Engineer: The target is a SPOR domain-containing protein from Chromobacteriaceae.

Target sequence: MTPPVEAKPKPAAKPVACYNWGVLDGKLLARVKGGLPGLKLKPEQLVETAKGESKGTGKFWVYYPALATKAETQTLAAELKDKGFDNYMVNNAEFKGTLSLGLFGKEEGAKALVAKIKAAGFDKVSMQQKGKTTESSLLTFKALDDAQVSKLQALQKRLTPGIALKSCQP

Starting binder sequence: NNQELFALYRINLAKNLQQLQELAREFPGLQDIIRRIERVLRGEERLSEDEMWRLVEEAQRAVRRYRRILRRRQQ

This is the structural model for those sequences.
Amino acid sequence: MTPPVEAKPKPAAKPVACYNWGVLDGKLLARVKGGLPGLKLKPEQLVETAKGESKGTGKFWVYYPALATKAETQTLAAELKDKGFDNYMVNNAEFKGTLSLGLFGKEEGAKALVAKIKAAGFDKVSMQQKGKTTESSLLTFKALDDAQVSKLQALQKRLTPGIALKSCQP
Amino acid sequence: NNQELFALYRINLAKNLQQLQELAREFPGLQDIIRRIERVLRGEERLSEDEMWRLVEEAQRAVRRYRRILRRRQQ
Repeated sequence: MTPPVEAKPKPAAKPVACYNWGVLDGKLLARVKGGLPGLKLKPEQLVETAKGESKGTGKFWVYYPALATKAETQTLAAELKDKGFDNYMVNNAEFKGTLSLGLFGKEEGAKALVAKIKAAGFDKVSMQQKGKTTESSLLTFKALDDAQVSKLQALQKRLTPGIALKSCQP
Repeated sequence: NNQELFALYRINLAKNLQQLQELAREFPGLQDIIRRIERVLRGEERLSEDEMWRLVEEAQRAVRRYRRILRRRQQ
């Protein structure tokens, strides 16, 4: 009878770590992605999950630009209303002093209103697209070895000291 | 960004509210949508981005519809 072959013990599995980094948007996401090649990640080690609010649709805002004084804006608002263009004088900090004339889901509706208001003699009426295509993402780093973790932590502290890594389940 | 978009929805709802309040003198059934817009603007009802936009669309449709009805009464 041959003795059974002694099985060698399996090497202990190295600890593997998982981290979430996010949510990251805009220039910050681009900066982080620019630093990731140094981690030498395999493709399966990084998952990007989009966290943006918009599915590629914005809204189209029709407005009259802020004038030098509130009194001038009030006069313009009355003139616009007299010509049949309901409006609302904006008091929030970001758009203060503008007259809001309409908000549209489609550009053609906004363009049509701009054209009507310009034809009535209000040359400075404008439109802008507002809302965001998604550029916000959560980055999930899976099955990192100790060297990759050290590099990720150093990168996070350098690029996003206010956005910490959060552990996840490998 | 989302903050800008929510601000624009609130601005447009405030405009629609003024329009609907004028119409409600002739069309008392508009009080239901008026009260909803008021709750939203006071922060008593929280809506998602999609729900806010649907409310804006509903308010604008109501203004157009009831202004058309009112014009027909003058003919």

Analyst: All structures and outcomes here come from modelling: they are plausible predictions, unchecked by experiment.

Engineer: What happens with Q to R at position 3 and N to Q at position 12, in the binder's first helix?

Analyst: Predicted affinity rises, and both replacements carry forward. Neither residue at position 3 engages the target. N12 only rests against target L103, whereas Q12 also hydrogen-bonds to its backbone. Glutamine's extra reach may help, but the replacements are not tested separately.

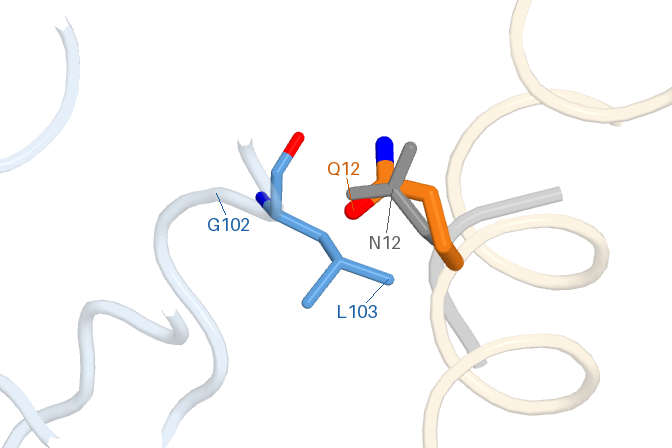
N to Q at position 12 beside target G102 and L103, with the old side chain gray, the new one orange and target residues blue. In every panel, a dashed line is a polar contact in that particular model; only those that persist from model to model count as bonds in the text.

Engineer: And Q to Y at position 12?

Analyst: Predicted affinity falls sharply against the best design so far. Tyrosine trades the L103 hydrogen bond for bonds to target S100 and the G102 backbone, while binder L5, I11 and A14 lose contacts. The bulky ring may disturb how the helix sits. Q12 stays.

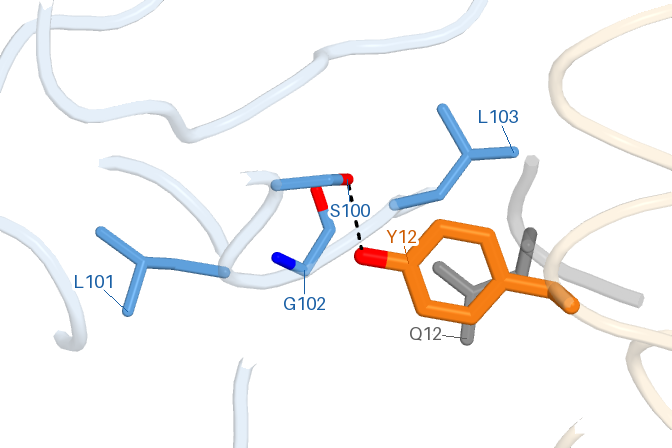
Y replacing Q at position 12, near target S100, G102 and L103.

Engineer: What about N to R at position 2?

Analyst: The predicted effect is neutral. Neither side chain holds onto the target, and binder L5 and E49 shed contacts at little apparent cost. N2 remains.

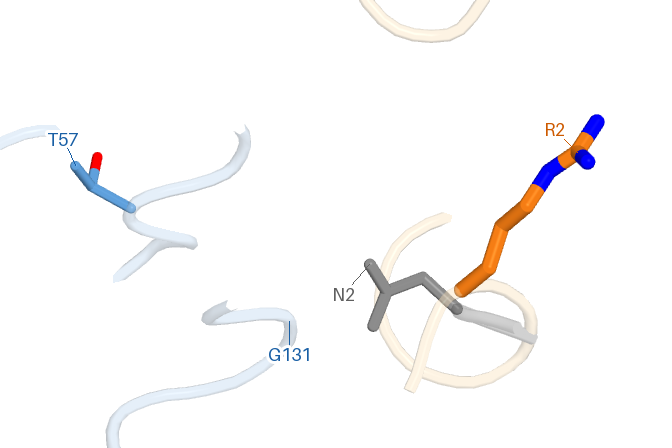
N to R at position 2, with target T57 and G131.

Engineer: Further along that helix, L to I at position 5?

Analyst: Predicted affinity holds steady, so leucine is kept. Both residues lie against target K59 and K130, with isoleucine touching G131 instead of T57. Either hydrophobic shape seems to suit the lysines' hydrocarbon stems.

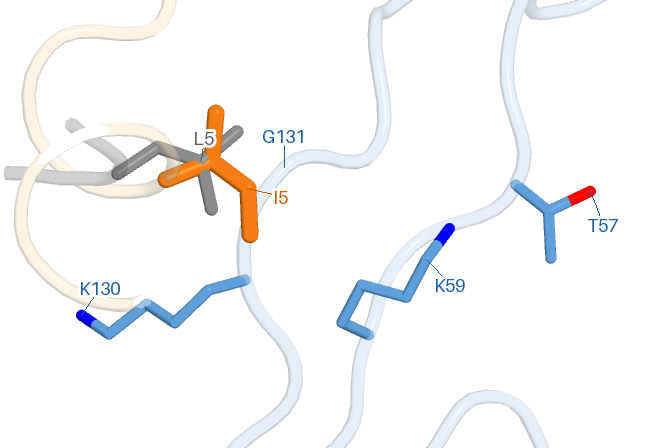
L to I at position 5, among target T57, K59, K130 and G131.

Engineer: How does I to V at position 11 fare?

Analyst: There is no real predicted change. Isoleucine touches target Y88, V90 and N92, while the shorter valine reaches only V90, suggesting the other contacts add little. I11 stays.

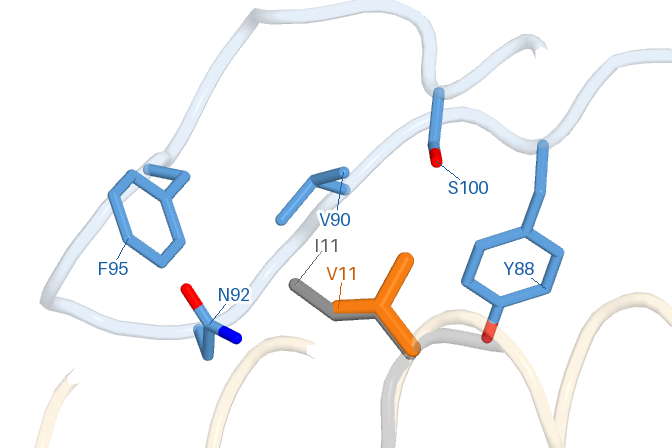
I to V at position 11, near target Y88, V90 and N92.

Engineer: Suppose we combine E to N at position 4 with I to K at position 11?

Analyst: The predicted effect is strongly negative, and the binder can no longer be placed reliably. The pair removes E4's salt bridge to target K130 and puts a charge where I11 meets hydrophobic V90. Either could be responsible, and both are dropped.

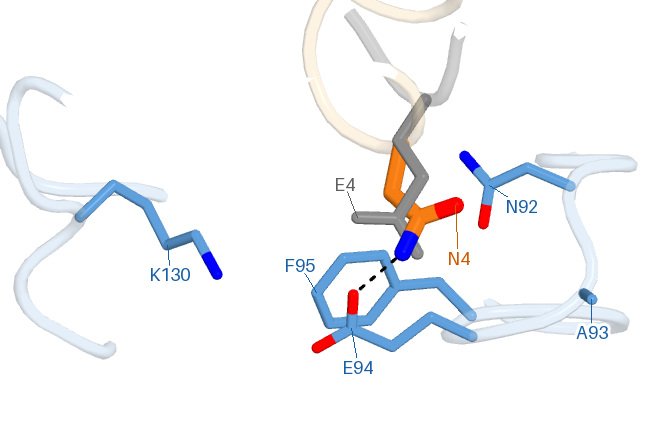
E to N at position 4, with target E94, F95 and K130.

Engineer: What about A to P at position 14 with E to L at position 22?

Analyst: Predicted affinity falls, so neither is adopted. Proline still touches target Y88, as alanine does, but tends to distort helices. Leucine loses E22's faint contact with target K81 and cannot pair with its charge. Their separate effects are unknown.

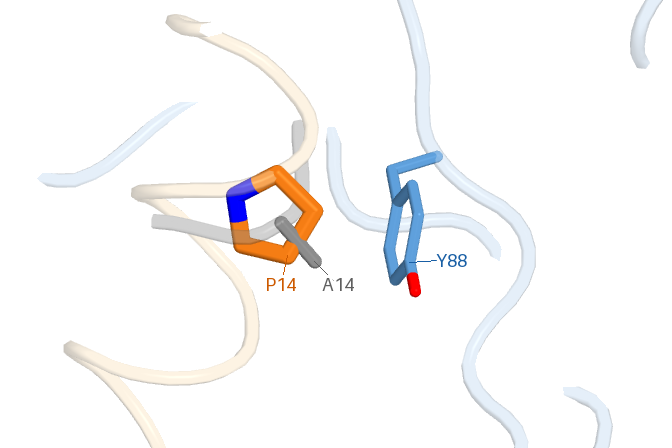
A to P at position 14, beside target Y88.

Engineer: And Q to D at position 19?

Analyst: The predicted effect is negligible. A hydrogen bond to target D86 gives way to neighbouring negative charges, and binder Q12 loses its bond to L103. A new salt bridge from binder K15 to D86 may compensate. Q19 is retained.

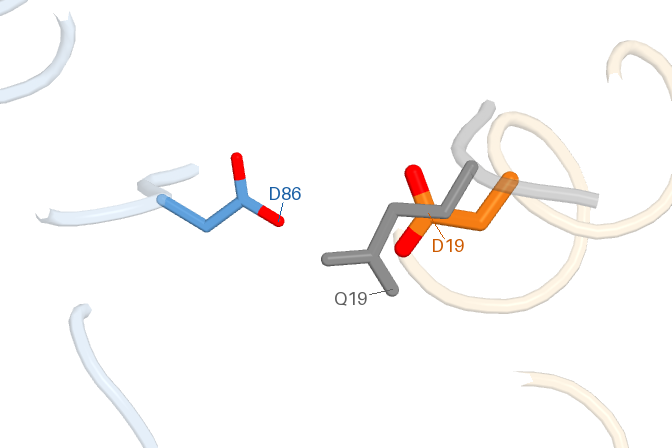
Q to D at position 19, beside target D86.

Engineer: What does L to R at position 8 do?

Analyst: Predicted affinity falls steeply, leaving no dependable binding arrangement. L8 nestles among target W61, F95, L103 and K130. A long, positive side chain probably suits neither that largely hydrophobic pocket nor the lysine. L8 stays.

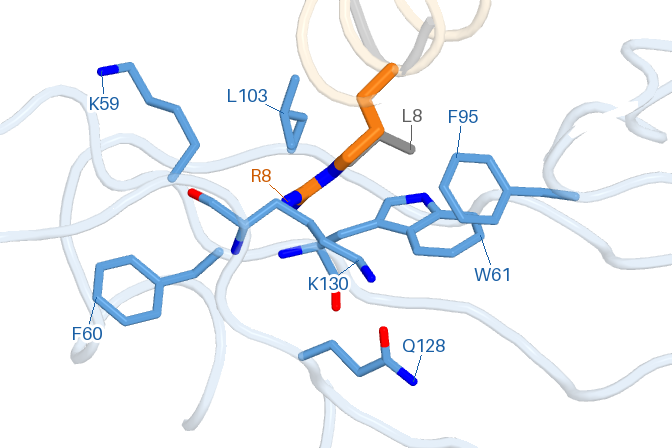
L to R at position 8, overlaid on the earlier design's pose, among target W61, F95, L103 and K130.

Engineer: Next door, A to T at position 7?

Analyst: Predicted affinity is about the same. Alanine touches target E94 and threonine touches F95 instead, apparently an even trade. Alanine remains.

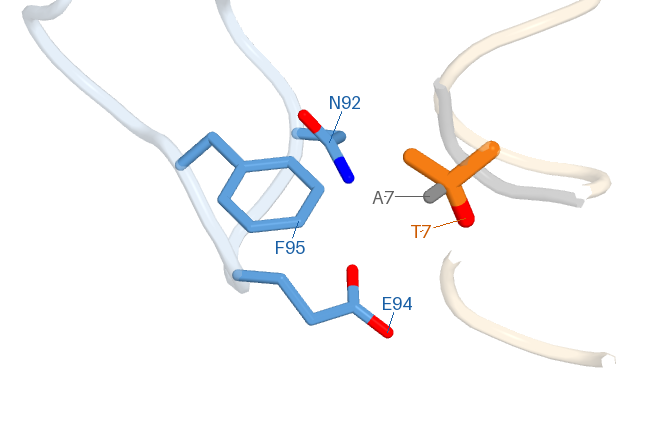
A to T at position 7, near target E94 and F95.

Engineer: How about K to L at position 15?

Analyst: The predicted effect is positive, and this becomes the best design so far. Leucine keeps lysine's contacts with target D86, N87 and Y88 but gives up a hydrogen bond to the L101 backbone. No gained contact explains the result. Perhaps leucine covers this surface without the cost of stripping water from a charge.

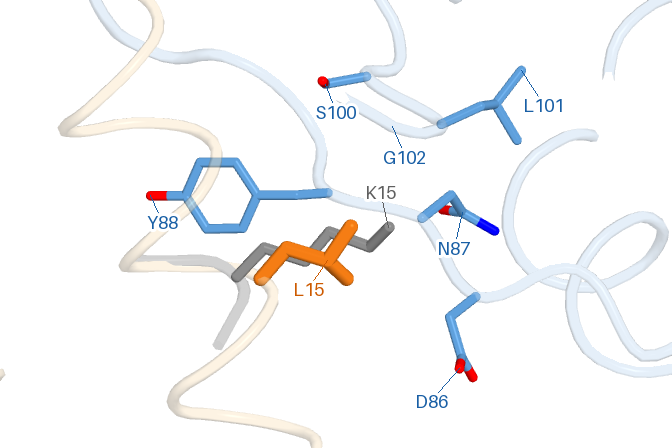
K to L at position 15, with target D86, N87, Y88 and L101.

Engineer: What of D to R at position 32, in the second helix, with R to V at loop position 46?

Analyst: Predicted affinity hardly moves. Both positions are clear of the target before and after, and neither replacement is kept.

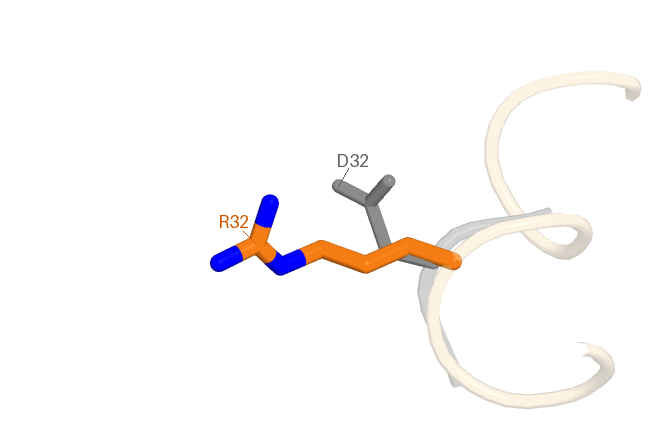
D to R at position 32, with no target residue close enough to draw.

Engineer: And S to N at loop position 48?

Analyst: The predicted effect is neutral, consistent with neither polar side chain engaging the target. S48 stays.

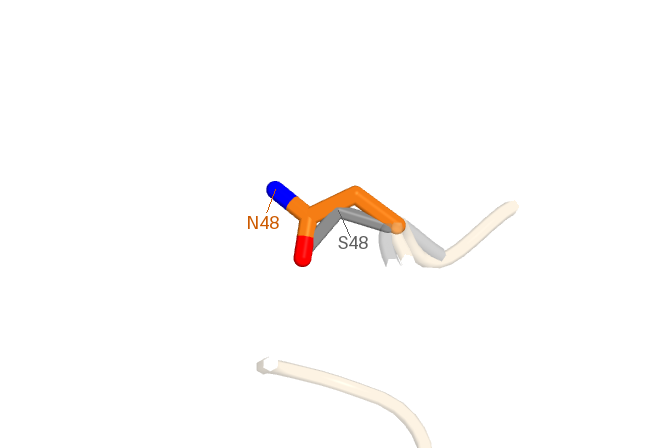
S to N at position 48, with no target residue near enough to show.

Engineer: What about L to M at position 5 with E to Q at loop position 44?

Analyst: Predicted affinity stays level, so neither carries forward. Flexible methionine keeps leucine's current contacts with target K59 and G131 and adds K130, while binder L8 loses touch with L103. Position 44 remains off the interface.

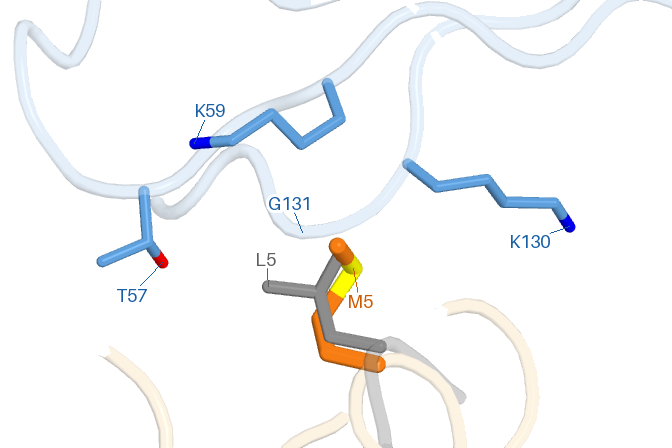
L to M at position 5, near target K59, K130 and G131.

Engineer: And L to M at position 5 with E to D at position 49, in the third helix?

Analyst: No appreciable change is predicted, and both are set aside. Methionine again adds contact with target K130, and neither acid at position 49 makes a lasting contact.

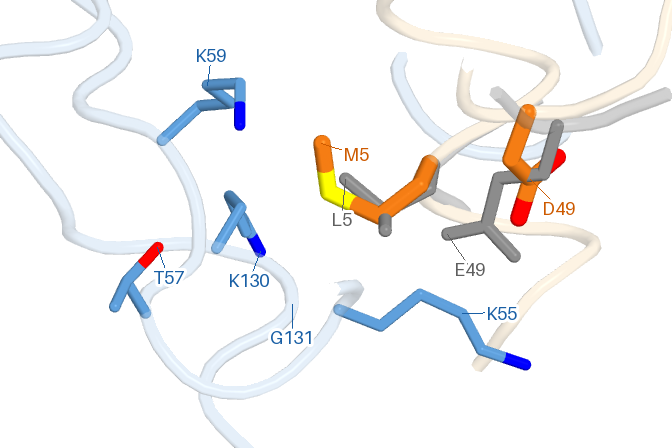
L to M at position 5 and E to D at position 49, with target T57, K59 and K130.

Engineer: What happens with L to V at position 15 and Q to Y at position 19?

Analyst: Predicted affinity falls a long way, and both are discarded. Valine keeps target Y88 but loses D86 and N87, while tyrosine preserves the hydrogen bond to D86. Binder Q12 loses its bond to L103, and E22 its salt bridge to K81. Valine's short reach or tyrosine's bulk may shift the helix.

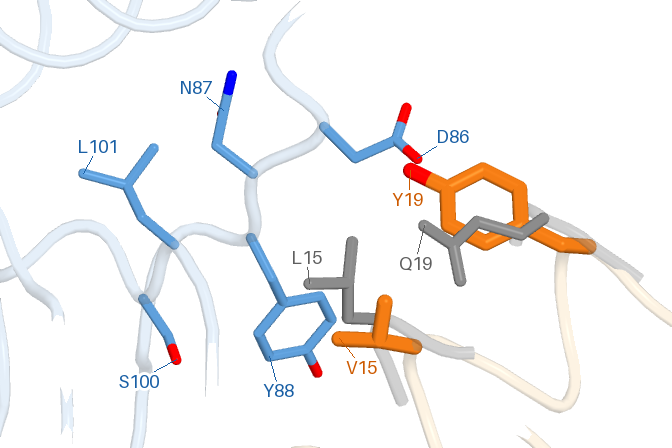
L to V at position 15 and Q to Y at position 19, beside target D86, N87 and Y88.

Engineer: Which design is best overall?

Analyst: The one carrying R3, Q12 and L15. Its predicted affinity is above the starting binder's, and its interface is confidently modelled.

Final sequence: NNRELFALYRIQLALNLQQLQELAREFPGLQDIIRRIERVLRGEERLSEDEMWRLVEEAQRAVRRYRRILRRRQQ

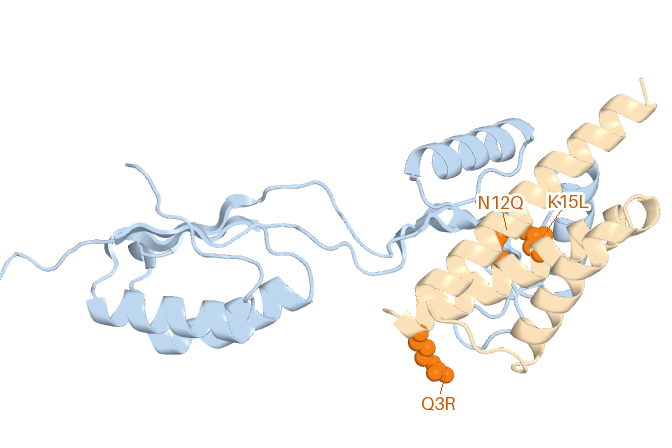
The final complex, with the target pale blue, the binder pale orange and side chains differing from the start as orange spheres.

Engineer: So what does this target want from a binder?

Analyst: The predictions favor a hydrophobic face on the first helix: L8 among target W61, F95 and L103, and leucine rather than lysine at position 15 against D86, N87 and Y88. Position 5 accepts leucine, isoleucine or methionine, and position 11 isoleucine or valine. Position 12 suits glutamine, which reaches the target's L103 backbone.

Around these, binder E4, E22 and R67 form modelled salt bridges with target K130, K81 and D86, and Q19 hydrogen-bonds to D86. Binder Y9 and W53 lie against target K59 and L103. Of these supporting positions, only 19 is varied alone, and it tolerates aspartate when K15 is present.

The predictions argue against arginine at position 8 and tyrosine at 12. They also disfavor N4 with K11, P14 with L22, and V15 with Y19, though only as pairs. The replacements tried in the second helix and loop offer no predicted gain.